The binder covers a stretch of β-sheet on its target, a serine protease from Streptomycetaceae. Much of this surface is nonpolar, made of alanine, isoleucine and aromatic residues, with polar and charged side chains among them.

The target sequence is: MQNGKFLSGRTAPGEGWQNYPDRNGDGVYIDVDTSAGEFTDTPAYIAALTGDDRMWMTTGGNTVYAATPTGFRIYVRRVDRQPIDPEYAAKNGWHIAWIAAET

The starting design, a minibinder of 71 residues, is: DDELEFSLVSEALGQLAYSAARLIQSALPDLKIVKVEESSNSVKIYFSSDDYDITLEVTNDAIEVEVEEKN

Computed backbone of the complex, before any changes:
């Protein structure tokens, strides 16, 4: 429900993940679309990585990057620096649950 | 291992739910929490003010907010 103050949502399980290789190991990211909120300024976002399995071995899934009125990005990598890719995220059903509030 | 895992999930859901609740109250400072329902896999928080009734539900795969404006 949208009233010009709040929006909540979740991404589709296992979908939308992209490769983000870095020096510490391969990771993934997802861009979350929040344009349905019709925010006029960048809202505050809270996000959580969830899914079927393997979230415990990761970092970054609750850290919001690139926040705008229409979305934000989440980056995820494994804490042990073993590589992950979008297929790894997909098979574990990873998605982002989130809430946005214009304050 | 399932019993321990359920306990850890319940605590994590609580922390997320209260963080989301503080965000909601920062957006509408007149809201007061009037009820909290907790289970092993969900936390539901009810807010009320003169102008709004709001329900926040946090589960292991979603954060959902519903807003009802009072006329």
């Amino acid at each position: 429900m949208q009233n010009g103050k709040f929006l909540s949502g979740r991404t589709a399980p296992g979908e939308g993940w992209q490769n983000y290789p870095d020096r510490n190991g391969d990771g993934v990211y997802i861009d979350v679309d929040t344009s349905a909120g019709e925010f006029t300024d960048t809202p505050a976002y809270i996000a959580a990585l969830t899914g079927d399995d393997r979230m415990w071995m990761t970092t970054g899934g609750n850290t919001v990057y690139a926040a705008t009125p229409t979305g934000f990005r989440i980056y995820v990598r494994r804490v042990d620096r073993q590589p992950i890719d979008p297929e790894y995220a997909a098979k574990n059903g990873w998605h982002i649950a989130w809430i946005a509030a214009e304050t | 291992d399932d019993e321990l895992e359920f306990s850890l999930v319940s605590e994590a859901l609580g922390q997320l739910a209260y963080s989301a609740a503080r965000l909601i109250q920062s957006a509408l400072p007149d809201l007061k929490i009037v009820k909290v329902e907790e289970s092993s896999n969900s936390v539901k928080i009810y807010f009320s003010s003169d102008d709004y009734d709001i329900t926040l539900e946090v589960t292991n795969d979603a954060i959902e907010v519903e807003v009802e404006e009072k006329n």

All the structures and binding effects described here come from computation, not from measurement.

At the start, the binder's first helix lays L16 on target A48, L23 on I46 and A101, I24 on F6 and I99, and A27 on F6. In its fourth strand, I63 and V65 make backbone hydrogen bonds to target S8 and rest against target I99. From the binder's loops, L8 meets target W56, L28 meets F6, N60 hydrogen-bonds to T50, and D61 forms a salt bridge with R10. Each mutant is built from, and compared with, the best sequence so far, called the working design.

With A20R, I63Q and E64N, the binder is predicted to hold the target far less tightly. Beforehand, I63 in the fourth strand lies against target A97, W98 and I99, its neighbour E64 grazes S8, and helix residue A20 grazes I46 and I99. The mutant cannot be placed reliably on the target. A polar glutamine or a long, charged arginine may suit this nonpolar patch poorly, but their effects cannot be separated. The starting design stays.

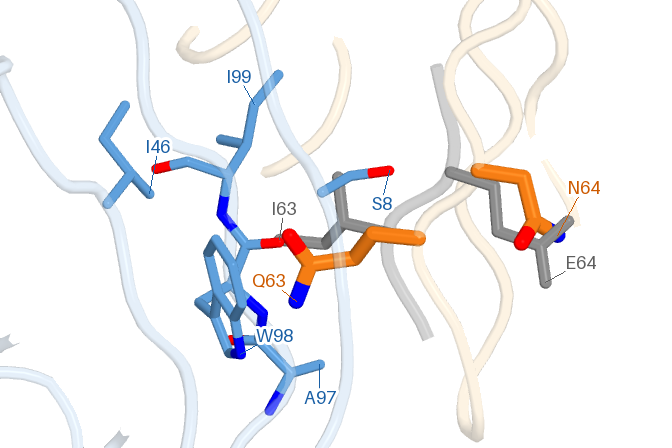
I63Q and E64N, overlaid on the earlier pose near target S8, I46, A97, W98 and I99, with old side chains gray, new ones orange and target residues blue. Only one of the repeated predictions is pictured each time, with dashes for its possible hydrogen bonds; the text follows the consensus of the predictions, so the two can differ.

If I had to sum up the prediction for A62M with V65M, it would be "much worse". Both sit in the fourth strand, where A62 only brushes target R10 and A97, and V65 fits against I99. No dependable binding arrangement emerges for the mutant, which is dropped. Long methionines may be hard to accommodate where the two backbones come close enough to hydrogen-bond.

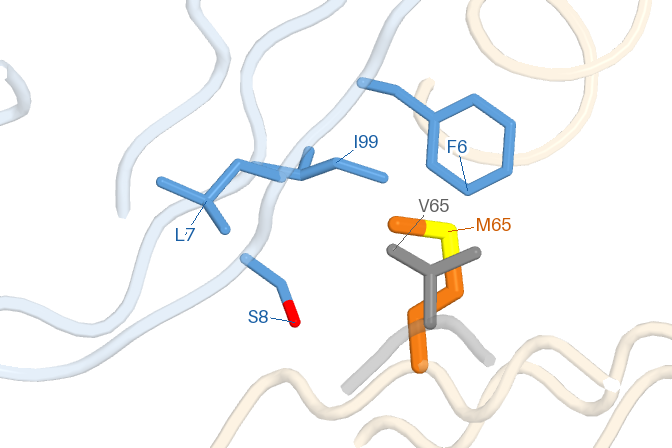
V65M beside target F6, L7, S8 and I99.

The mutant carrying A27L, A62I and V67L is expected to bind far less avidly than the working design. Helix residue A27 originally rests on target F6, while in the fourth strand V67 skims M1 and F6, and A62 skims R10 and A97. All three substitutions add bulk, so crowding is plausible, though the mutant's placement is too uncertain to show it. None is kept.

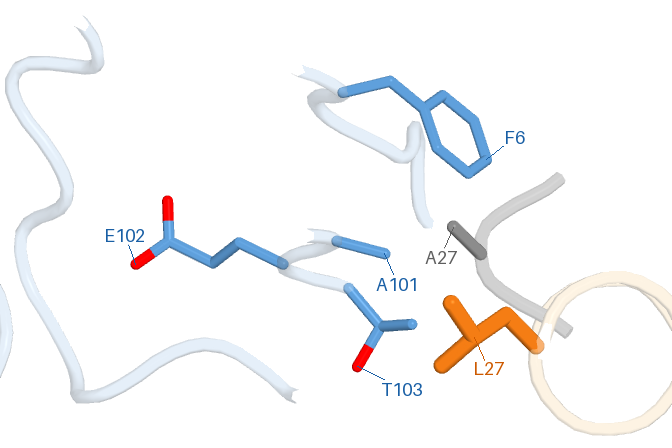
A27L among target F6, A101, E102 and T103.

Predicted binding after L28D is stronger. This loop residue, just past the first helix, exchanges a contact with target F6 for one with target K5. A negative aspartate plausibly suits the neighbourhood of a positive lysine, although no salt bridge is seen. Binder V65 also gains packing against target F6, L7 and S8, so part of the benefit may come from a better-seated strand. L28D joins the working design.

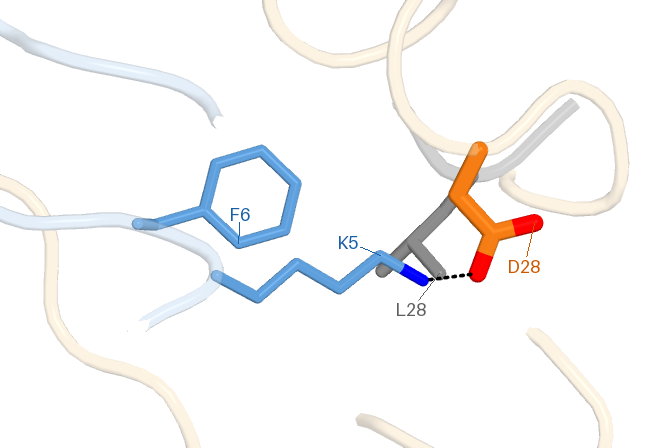
L28D next to target K5 and F6.

Bottom line on L23S: much poorer predicted binding. The leucine reaches from the first helix onto target I46 and A101, whereas the serine mutant has no well-defined position on the target. Since this substitution comes alone, it points directly to L23, probably because a small hydroxyl side chain cannot cover that hydrophobic patch. The leucine stays.

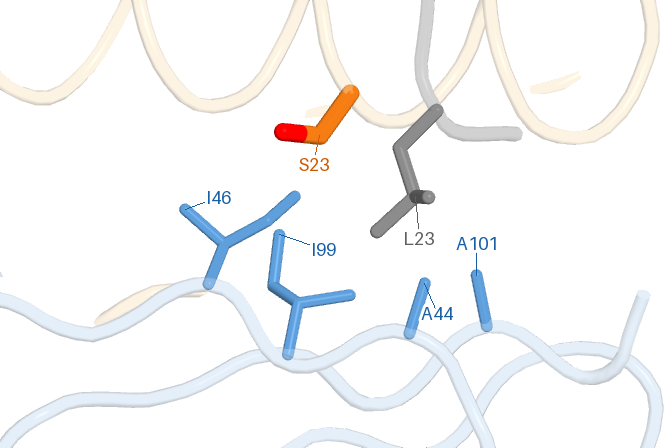
L23S facing target A44, I46, I99 and A101.

With S19N, A20S and D30S, the modelled binder appears to grip the target more tightly. Before and after, helix position 19 lightly touches target I46, position 20 lightly touches I46 and I99, and loop position 30 has no lasting contact. Binder V65 even loses its packing on target I99. The contacts do not explain the gain, and all three substitutions are carried forward together.

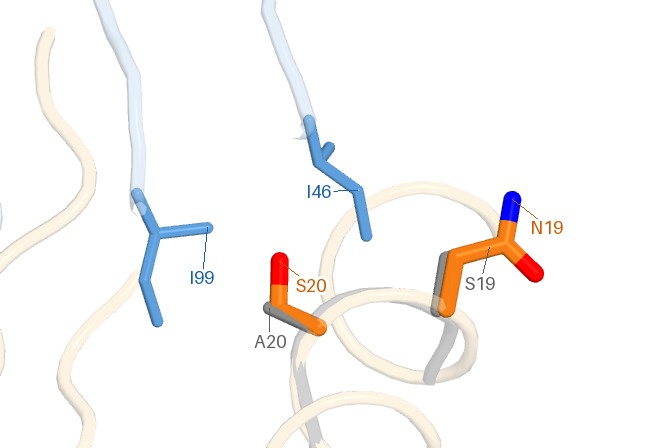
A20S and S19N near target I46 and I99.

In brief, the forecast for L23V, Y52D and D61A is "far worse". In the working design, L23 covers target A44, I46 and A101, Y52 in the third strand brushes F6, and D61 pairs with R10 while making a backbone hydrogen bond to H95. The mutant yields no trustworthy complex. Valine has less reach than leucine and alanine cannot form a salt bridge, so either could contribute, as could the new charge at 52. The set is discarded.

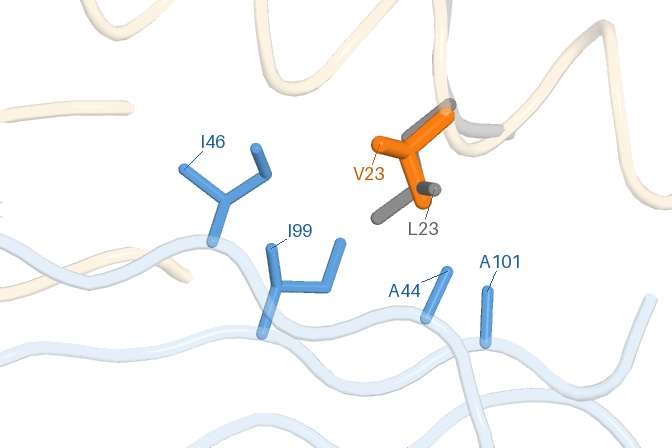
L23V opposite target A44, I46, I99 and A101.

The D28S mutant is expected to bind less avidly than the working design. The loop aspartate touches target K5 only lightly at this stage, and serine makes a similarly faint contact with target F6 instead. Aspartate has now outperformed both leucine and serine, which suggests that its charge matters more than polarity alone. D28 is retained.

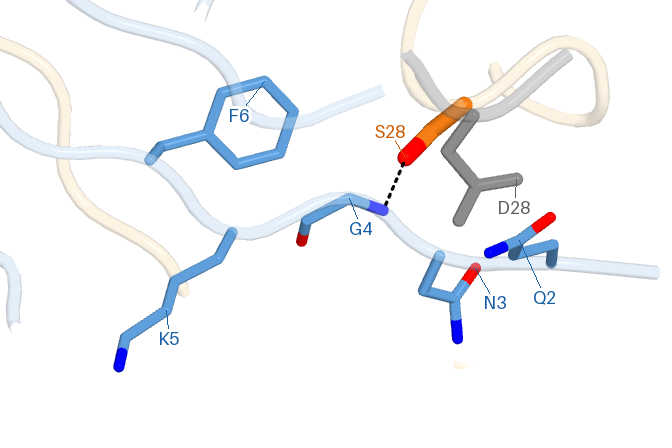
D28S alongside target Q2, N3, G4, K5 and F6.

Computed binding after S26N and I54V is stronger. Helix position 26 just reaches target T103 with either side chain, and in the third strand the smaller valine eases away from target F6. Elsewhere, binder L23 gains a contact with target Y45 and binder V65 regains target I99. The binder may be settling more closely onto the sheet, but neither substitution can be credited alone. Both enter the working design.

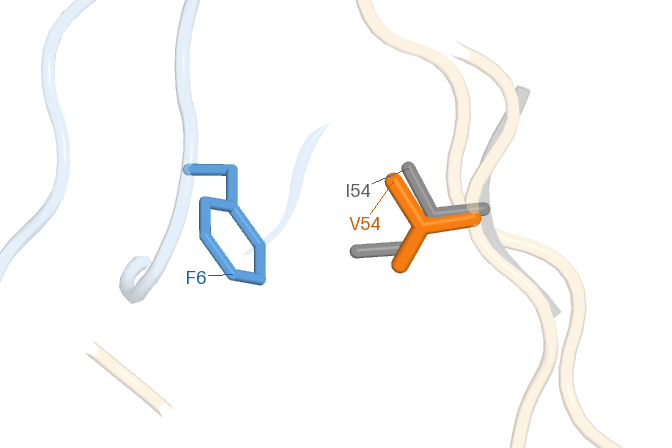
I54V beside target F6.

Bottom line on N19D, Y52Q and E64K: predicted binding is essentially unaffected. Helix position 19 still grazes target I46, and strand position 64 still grazes S8. Position 52 trades light contact with target K5 and F6 for light contact with N3 and F6. Such marginal contacts may explain why even a charge reversal passes in this combination. The working design is unchanged.

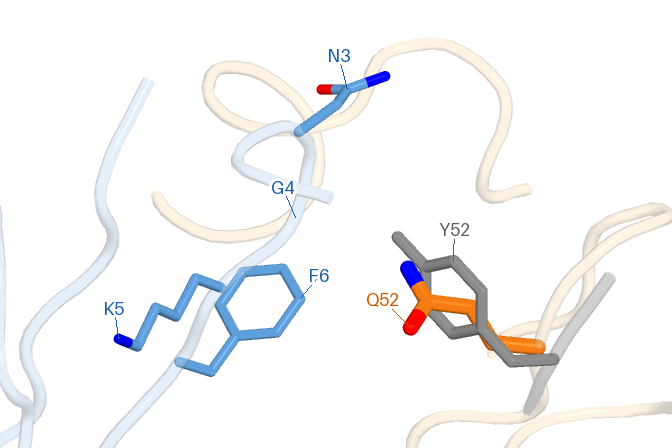
Y52Q near target N3, G4, K5 and F6.

With N60H, the binder is predicted to hold on about as tightly as before. Asparagine and histidine make the same backbone hydrogen bond from this loop to target T50. A bond through the main chain need not depend on the side chain, which probably accounts for the tolerance. N60 stays.

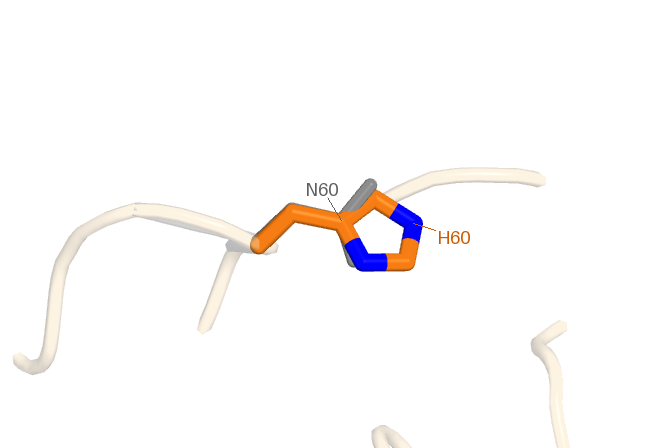
N60H in its binder loop, with no target residue close enough to be drawn.

If I had to sum up the prediction for L16Y in a word, it would be "worse". This helix leucine sits on target A48. Tyrosine keeps that contact and adds target N62, while binder V54 closes onto target F6. Extra contacts therefore do not guarantee improvement; perhaps the rigid ring fits here less comfortably than leucine. The substitution is not kept.

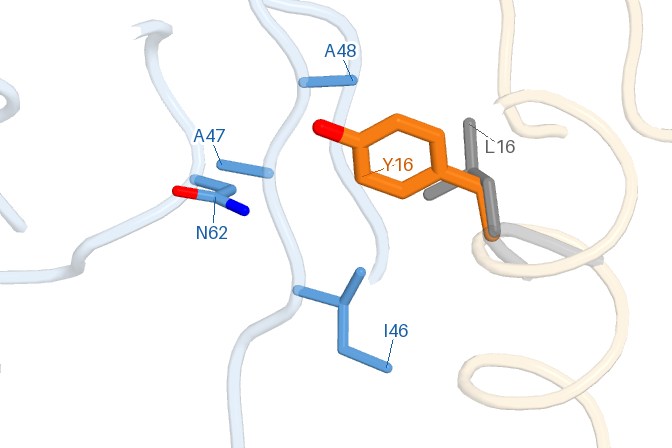
L16Y with target I46, A47, A48 and N62.

The mutant combining D61E and I63A is expected to bind much less avidly than the working design. Glutamate preserves the loop's salt bridge to target R10 and its backbone hydrogen bond to H95. Alanine at strand position 63, however, loses target A97 and W98, keeping only I99. Binder L23 and I24 also lose their packing on target I99, and V65 on target L7. Removing the isoleucine's bulk seems the likelier cause of this loosening, though it is not tested alone. Both substitutions are dropped.

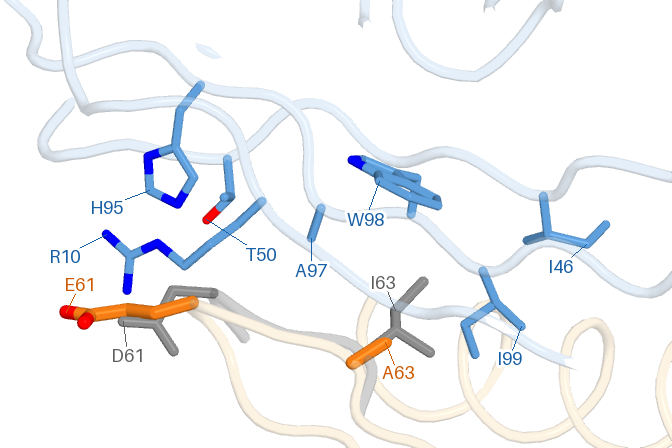
I63A and D61E among target R10, H95, A97, W98 and I99.

Modelled binding after L16F is weaker. Phenylalanine reaches from the helix to target I46 as well as the A48 that leucine already covers. Since it lacks tyrosine's hydroxyl and still falls short, the size or shape of the ring is the more likely difficulty for both. L16 remains.

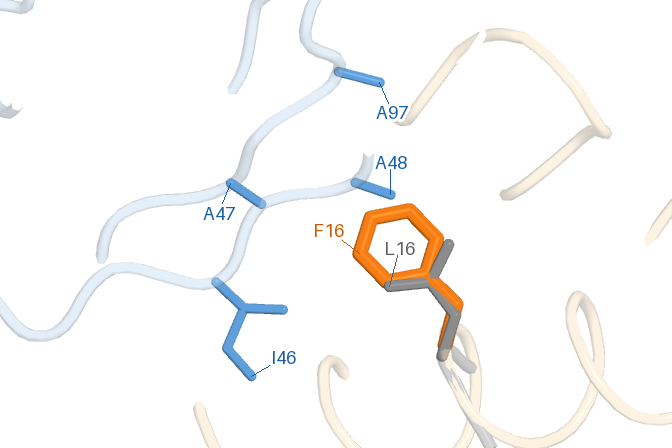
L16F with target I46, A47, A48 and A97.

Bottom line on I24V, V65M and E66L: far poorer predicted binding. Shortening helix residue 24 keeps target F6 but gives up I99. In the fourth strand, M65 retains target F6, S8, I99 and the backbone hydrogen bond but loses L7, while position 66 makes no stable contact either way. Binder Y52 gains packing on target F6, evidently without compensating. The lost nonpolar contacts may be responsible, and the set is rejected.

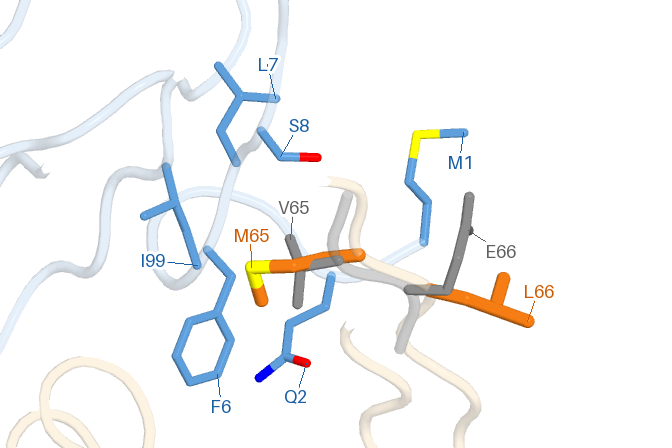
V65M and E66L near target F6, L7, S8 and I99.

With L16E, D28L and L31H, the binder is predicted to attach far less tightly. Beforehand, helix residue L16 rests on target A48, and loop residues D28 and L31 lie against target K5 and F6 respectively. The mutant's contacts cannot be assigned with confidence. It makes two hydrophobic contact residues polar and reverses the earlier L28D, any of which might hurt. The working design stands.

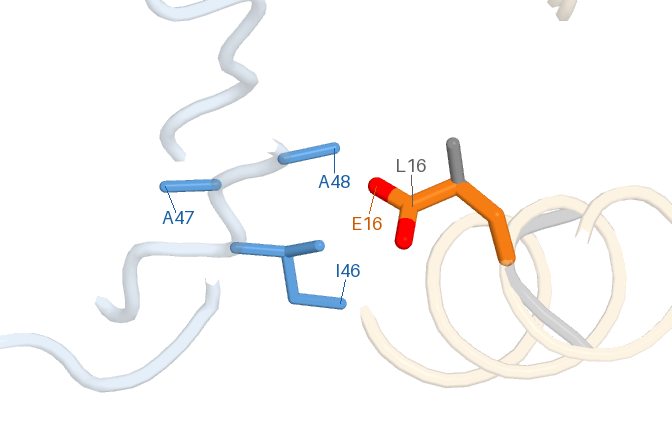
L16E, overlaid on the earlier pose near target I46, A47 and A48.

The best design overall is the one reached with S26N and I54V, which also carries S19N, A20S, L28D and D30S. It is predicted to bind far better than the starting design, and its interface is modelled with confidence.

Its sequence is: DDELEFSLVSEALGQLAYNSARLIQNADPSLKIVKVEESSNSVKIYFSSDDYDVTLEVTNDAIEVEVEEKN

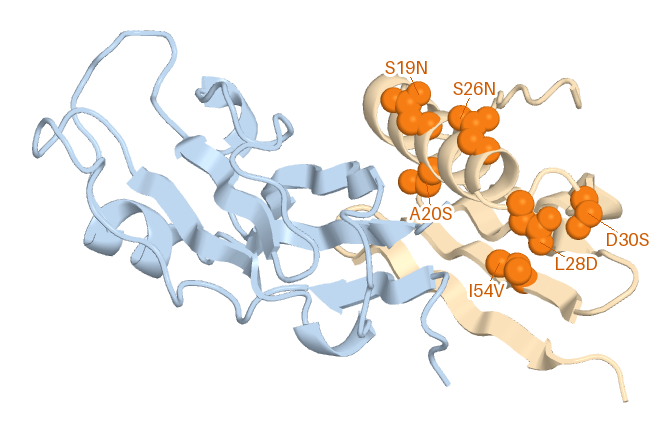
The whole final complex, with the target pale blue, the binder pale orange and side chains that differ from the start as orange spheres.

For this target, the predictions favor a core of medium-sized aliphatic side chains. On the binder's helix, that means L16 on target A48, L23 across A44, Y45, I46, I99 and A101, and I24 on F6 and I99. On its fourth strand, it means I63 against target A97, W98 and I99, and V65 against F6, L7, S8 and I99, with a backbone hydrogen bond to S8. Binder A27, L31 and V67 complete the cover of target F6. Around this core, the favored design places acidic residues by the target's basic ones, D28 at K5 and D61 at R10, while binder position 60 accepts asparagine or histidine.

Single substitutions argue against aromatic rings at binder position 16, serine at 23, and leucine or serine at 28. Less directly, since the evidence comes from combined substitutions, the predictions also discourage shrinking I24 or I63, making position 63 polar, and putting methionine at 65.